The target is the bacterial ribonuclease VapC.

Target sequence: MNKRILVDTSIWVEYFNRPESEYAQRLAEFLEMEAVCVTGIILAELLQGAKTDAEFELLRKNLKVLPLLKESEKTWEKVGKLSFELQRKGTVIPLTDCLIAVLAQENNCQVFTLHNHFTHVPQLEII

Starting binder sequence: SEEEESREEYAELLLFLAEKFLMFAVDFLRSKGGDEEDIEELISVVENGLEDGREAFREYHSIFFRAVRDIEARN

All structures here, and the effect of every replacement, come from computational prediction rather than measurement.

## Design 1: L13M/F24N/E72R

With L13M/F24N/E72R in place, the binder is predicted to outperform the starting sequence. On the binder's first helix, M13 lies against the target's N62, V65 and L66, as the leucine did. N24 trades the phenylalanine's packing on target F16 for a hydrogen bond to that residue's backbone, and stays against target P19. On the third helix, R72 hydrogen-bonds to the backbone of target E20, where the glutamate had no lasting contact.

The new backbone bonds may explain the gain, though no replacement is tested alone. This design becomes the parent.

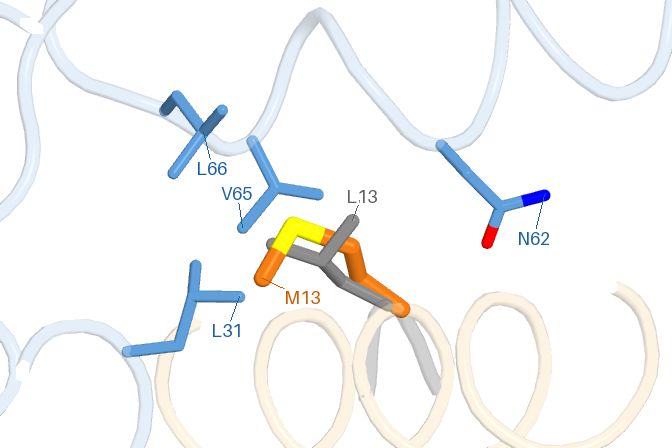
L13M beside target L31, N62, V65 and L66, with the old side chain in gray, the new one in orange and the target's residues in blue. Throughout, dashed lines are the polar contacts of just the one model drawn; the text counts only contacts that most of the models share.

## Design 2: F21M

Predicted binding improves after F21M. The methionine, on the first helix, rests on the same target residues as the ring did, Y15 and P19. Nearby, binder L17 picks up target Y15, while binder F65 loses target A24. A flexible side chain may let this patch settle more closely, but the contacts change too little to say. F21M is carried forward.

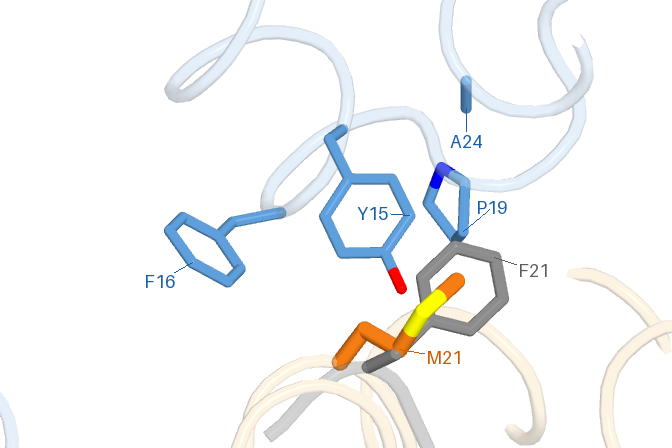
F21M with target Y15, F16, P19 and A24.

## Design 3: E12N/L17R/K20R/F65A

The E12N/L17R/K20R/F65A form is expected to grip the target far less tightly than the parent. No reliable bound structure emerges, so only the old contacts offer clues. Binder L17 sits among the target's W12, Y15, F16 and L31, and putting a charged arginine in that hydrophobic cluster is the likeliest cause.

Alanine also removes the ring that lay on target Q25. The arginine at 20 keeps the charge that paired with target E55, and binder E12 only grazed target N62. The parent is kept.

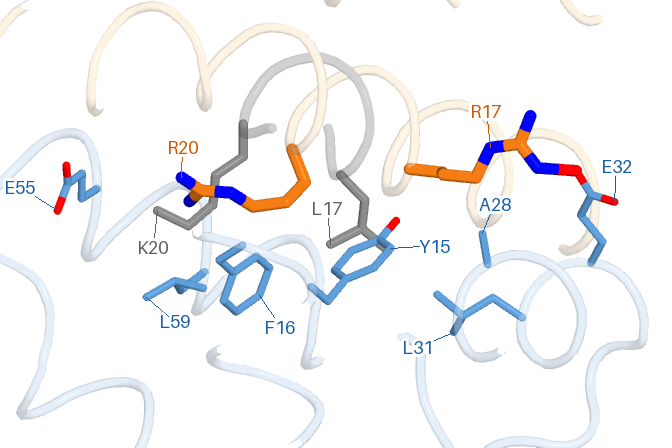
L17R and K20R with target Y15, F16, L31, E55 and L59.

## Design 4: F16V/F28R/R54G

The predicted outcome of F16V/F28R/R54G is a large loss in engagement of the target. Binder F16 spans the target's L58, L59 and N62, and the shorter valine no longer reaches L59. R28 forms a salt bridge with target E20 but also brings its positive charge close to target R18. G54 gives up a salt bridge to target E34 and a hydrogen bond to the backbone of target E32.

Thinner packing and charge repulsion could both contribute, and none of the three is retained.

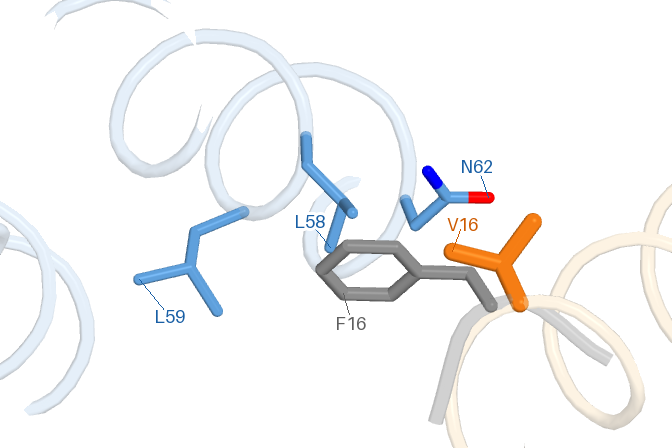
F16V with target L58, L59 and N62.

## Design 5: R54L

With R54L in place, the binder roughly matches the parent in the prediction. Leucine, on the third helix, merely leans on target E32, without the arginine's backbone bond or its salt bridge to target E34. Those polar contacts therefore seem dispensable, which suggests that their loss was not the main problem in design 4. The parent keeps R54.

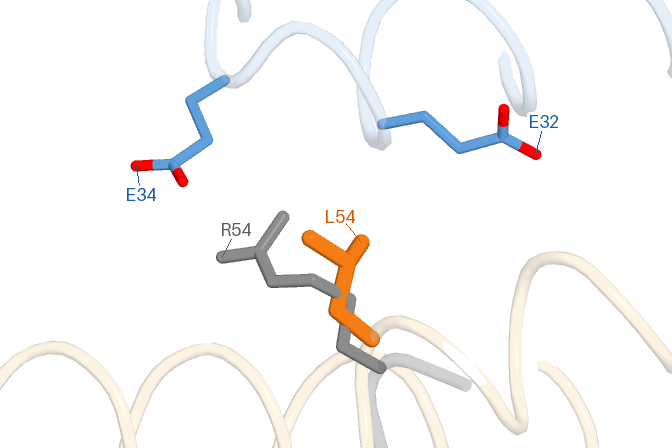
R54L with target E32 and E34.

## Design 6: Y10L/F16Y/F64K

Computed binding deteriorates sharply after Y10L/F16Y/F64K, and the binder finds no well-defined position on the target. In the parent, Y10 hydrogen-bonds to the backbone of target L31 and lies against target E34 and V65. Leucine cannot make that bond. Tyrosine at 16 adds a hydroxyl where the ring meets target L58 and L59, and lysine at 64 removes an aromatic face from target P19 and E20. Any of these could be responsible, and the set is dropped.

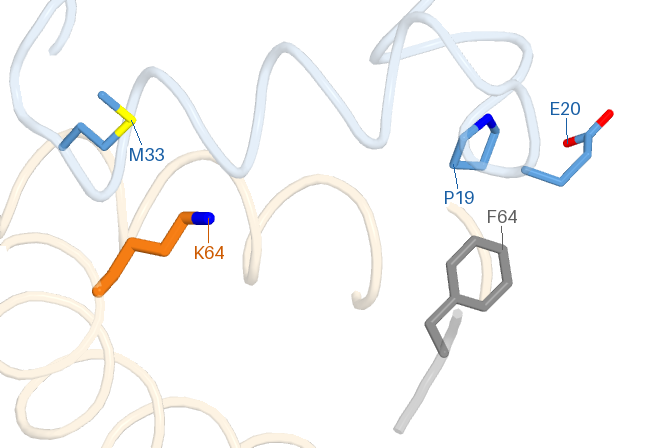
F64K, with the variant laid onto the earlier design's pose, beside target P19, E20 and M33.

## Design 7: M13D/F57Y/R58M

The M13D/F57Y/R58M form is predicted to hold the target much more weakly, again without a trustworthy complex to inspect. Aspartate is short and charged, so it is probably a poor substitute for M13 against the target's hydrophobic V65 and L66. Tyrosine preserves the ring that covers target A28, L31 and E32, while methionine at 58 cannot keep the salt bridge to target E32. The parent stands.

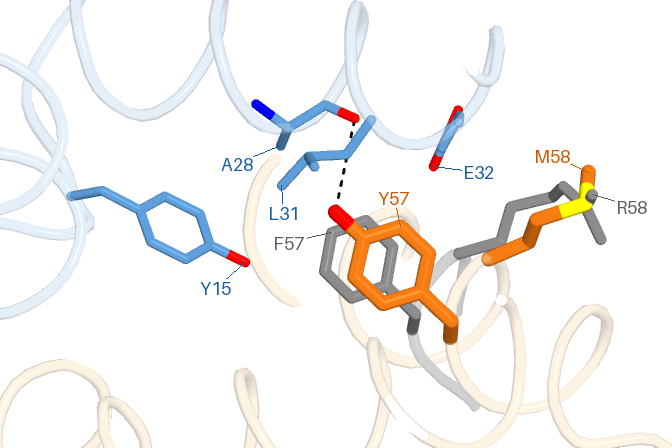
F57Y and R58M with target Y15, A28, L31 and E32.

## Design 8: E9N/Y10E/K20R/R54Q

For E9N/Y10E/K20R/R54Q, the modelled outcome is a steep drop in engagement. E10 loses the tyrosine's packing and its bond to the backbone of target L31, and places a negative charge beside target E34. R20 keeps the salt bridge to target E55 and the contact with target F16, but not the one with L59. Neither N9 nor Q54 makes steady contact.

Y10E is the leading suspect, since position 9 contributed little and position 54 has already tolerated losing its arginine. Nothing is carried forward.

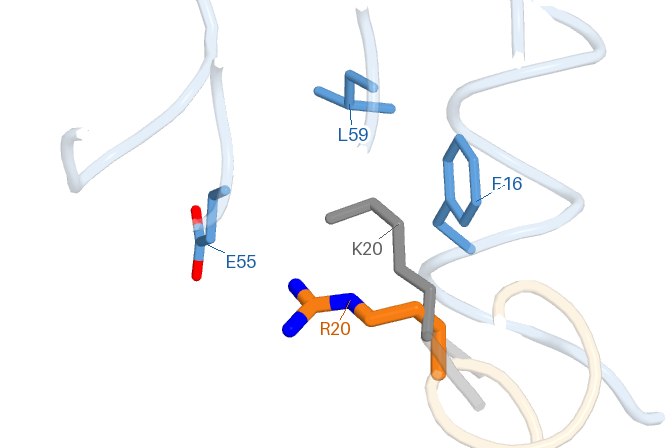
K20R with target F16, E55 and L59.

## Design 9: E9K/R54H/F57Y

With E9K/R54H/F57Y in place, the binder is predicted to perform about as well as the parent. K9 only brushes target V65, like the glutamate before it, and H54 has just a faint contact with target E34. Y57 stays on target A28 and E32, losing L31 but adding a hydrogen bond to the A28 backbone.

Tyrosine thus seems acceptable at 57, which points to M13D or R58M as the trouble in design 7. The parent is unchanged.

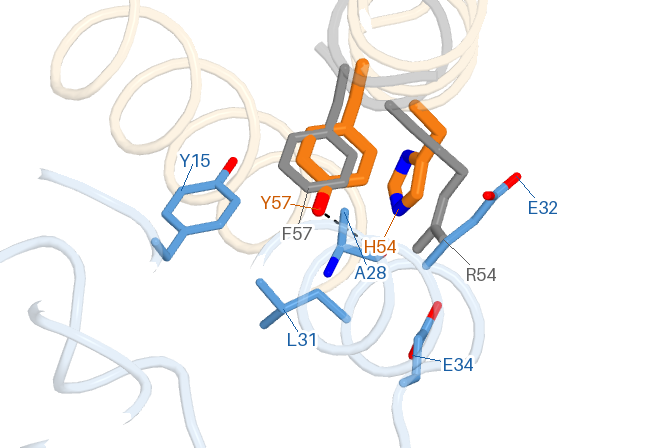
F57Y and R54H with target A28, L31, E32 and E34.

## Design 10: E8R/M21Q/F28Y/F65Y

Modelled binding improves after E8R/M21Q/F28Y/F65Y. Q21 keeps the methionine's contacts with target Y15 and P19, adds target F16, and hydrogen-bonds to the Y15 backbone. Where F65 touched only target Q25, Y65 also lies on target P19 and E20 and hydrogen-bonds to the backbones of P19 and Q25. Y28 rests on target E20 as before, and position 8 remains out of contact.

As in design 1, the gain coincides with polar groups reaching the backbone in and around the target's P19 loop, though credit cannot be assigned to one replacement. This is the new parent.

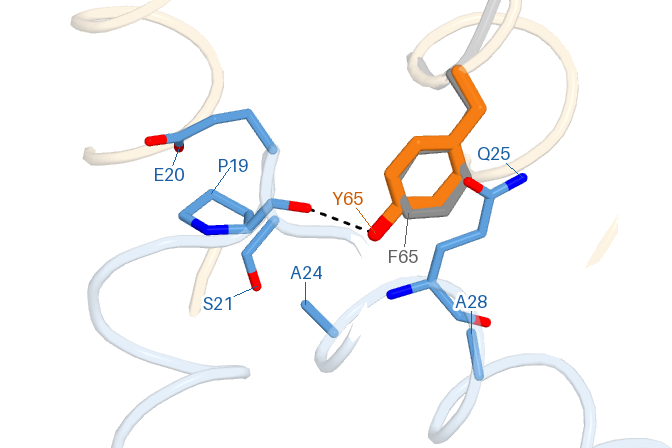
F65Y with target P19, E20, A24 and Q25.

## Design 11: M13E/K20L/R54N/Y65H

The M13E/K20L/R54N/Y65H form grips the target less tightly in the prediction. E13 keeps only target V65, losing N62 and L66. L20 exchanges the salt bridge to target E55 for added packing on target L58, while binder F16 slips off target L59. N54 makes no stable contact, and H65 retains only packing on target Q25.

Both designs with an acidic residue at 13 fare worse, consistent with a need for a nonpolar side chain there, although each carries other changes. This set is discarded.

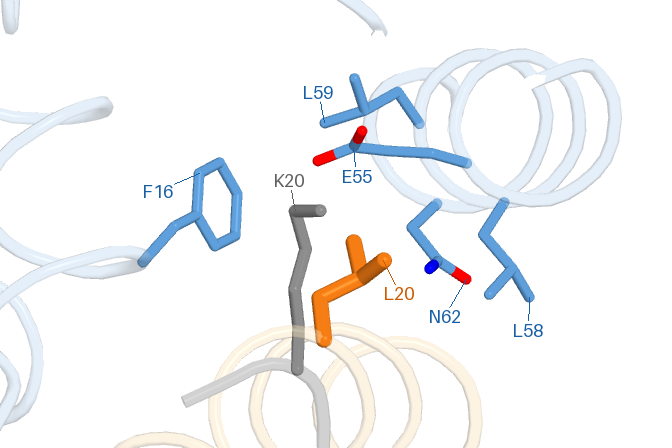
K20L with target F16, E55, L58 and L59.

## Design 12: M13L/E19K/K20M

The computed outcome of M13L/E19K/K20M is essentially no change in engagement. Leucine at 13 covers the same target N62, V65 and L66 as methionine, and position 19 stays clear of the target. M20 touches only target F16, without L59 or the E55 salt bridge. That bridge appears optional, and leucine and methionine look interchangeable at 13. The parent remains design 10.

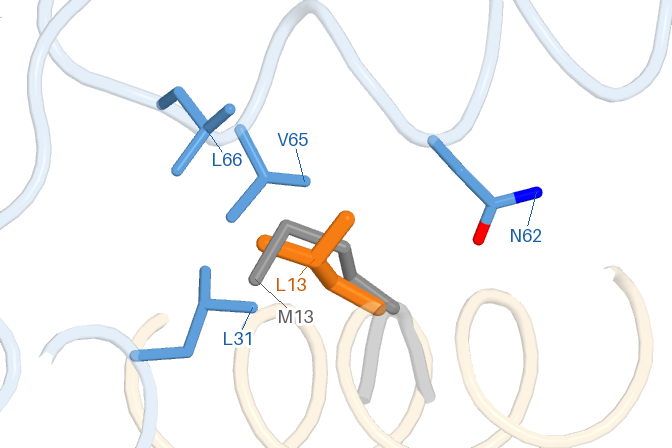
M13L with target L31, N62, V65 and L66.

## Design 13: K20Y

With K20Y in place, the binder is expected to match the parent. The tyrosine keeps the lysine's packing on target F16 and L59, and replaces the salt bridge to target E55 with a hydrogen bond and packing. Position 20 apparently does not need a positive charge, but the ring brings no advantage, so K20 stays.

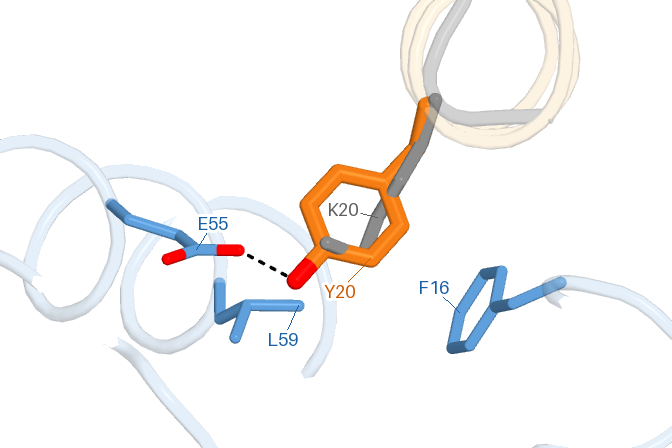
K20Y with target F16, E55 and L59.

## Design 14: R58K

Predicted binding remains comparable after R58K. The lysine still lies against target E32 but no longer forms the arginine's salt bridge with it. This charge pair seems to add little, perhaps because water competes for it. R58 is kept.

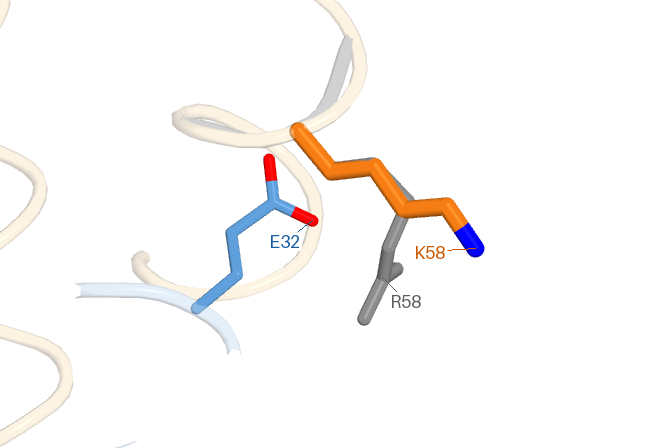
R58K with target E32.

## Design 15: Y65K

The Y65K form is modelled as gripping the target about as tightly as the parent. Lysine abandons the tyrosine's packing and its backbone bonds to target P19 and Q25, and forms a salt bridge with target E29 instead. Either the new pair compensates, or the tyrosine's contacts matter less than they appear to, so design 10's gain cannot simply be credited to Y65. The replacement is not adopted.

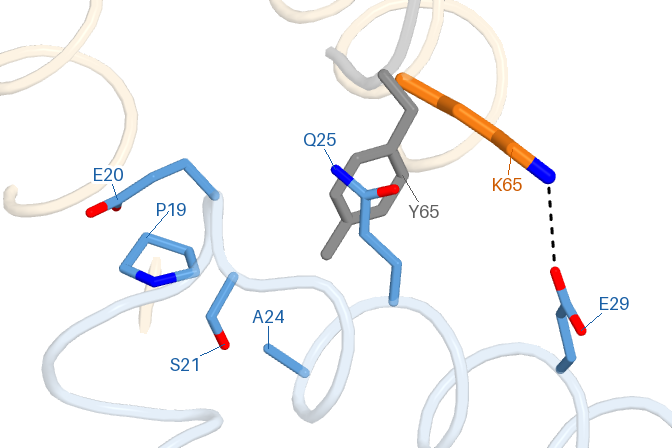
Y65K with target P19, E20, Q25 and E29.

## Design 16: F57M

The predicted outcome of F57M is a loss in engagement. The phenylalanine covers target A28 and L31, whereas methionine only skims target E32. Further along the third helix, binder H61 loses its packing on target Y15, and binder Y65 its packing on target P19 and E20. Since tyrosine was tolerated at 57, an aromatic ring probably helps seat this helix. The parent keeps F57.

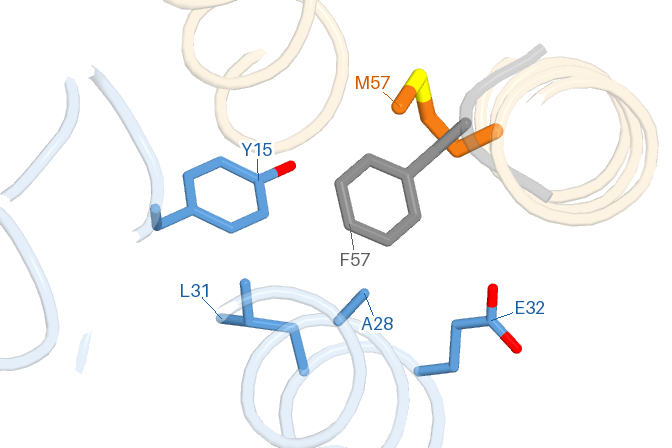
F57M with target Y15, A28, L31 and E32.

## What the predictions favor

Design 10 is the best overall, with predicted binding far better than the start's and a confidently modelled interface. It carries E8R/L13M/F21Q/F24N/F28Y/F65Y/E72R.

Final binder sequence: SEEEESRREYAEMLLFLAEKQLMNAVDYLRSKGGDEEDIEELISVVENGLEDGREAFREYHSIFYRAVRDIRARN

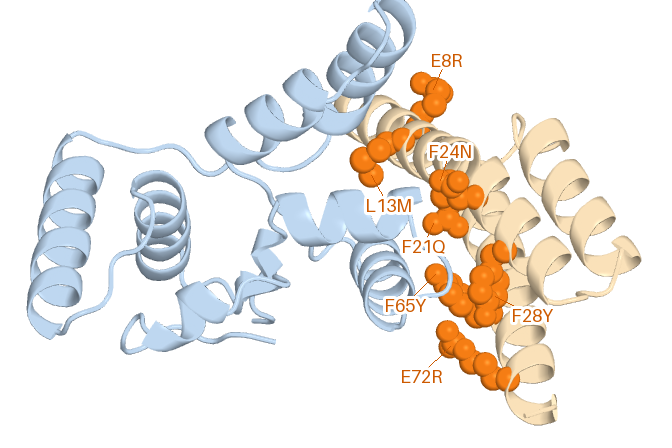
The whole final complex, with the target in pale blue, the binder in pale orange and the side chains that differ from the start as orange spheres.

The predictions favor a hydrophobic core on the binder's first helix: leucine or methionine at 13 against target V65 and L66, phenylalanine at 16 against target L58 and L59, and leucine at 17 against target W12, Y15, F16 and L31. Binder Y10 and F64 also look worth keeping. Evidence for all of these comes from combined replacements, whereas the preference for a ring at 57, over target A28 and L31, has a single replacement behind it.

Around the target's Y15 to E20 stretch, the favored designs offer hydrogen bonds to the backbone from binder Q21, N24, Y65 and R72, although lysine serves about as well at 65. The salt bridges from binder positions 20, 54 and 58 each appear expendable.

The changes to avoid are charged side chains at 13 or 17, a smaller or more polar residue at 16, loss of the ring at 10 or 57, and like charges next to the target's E34 or R18.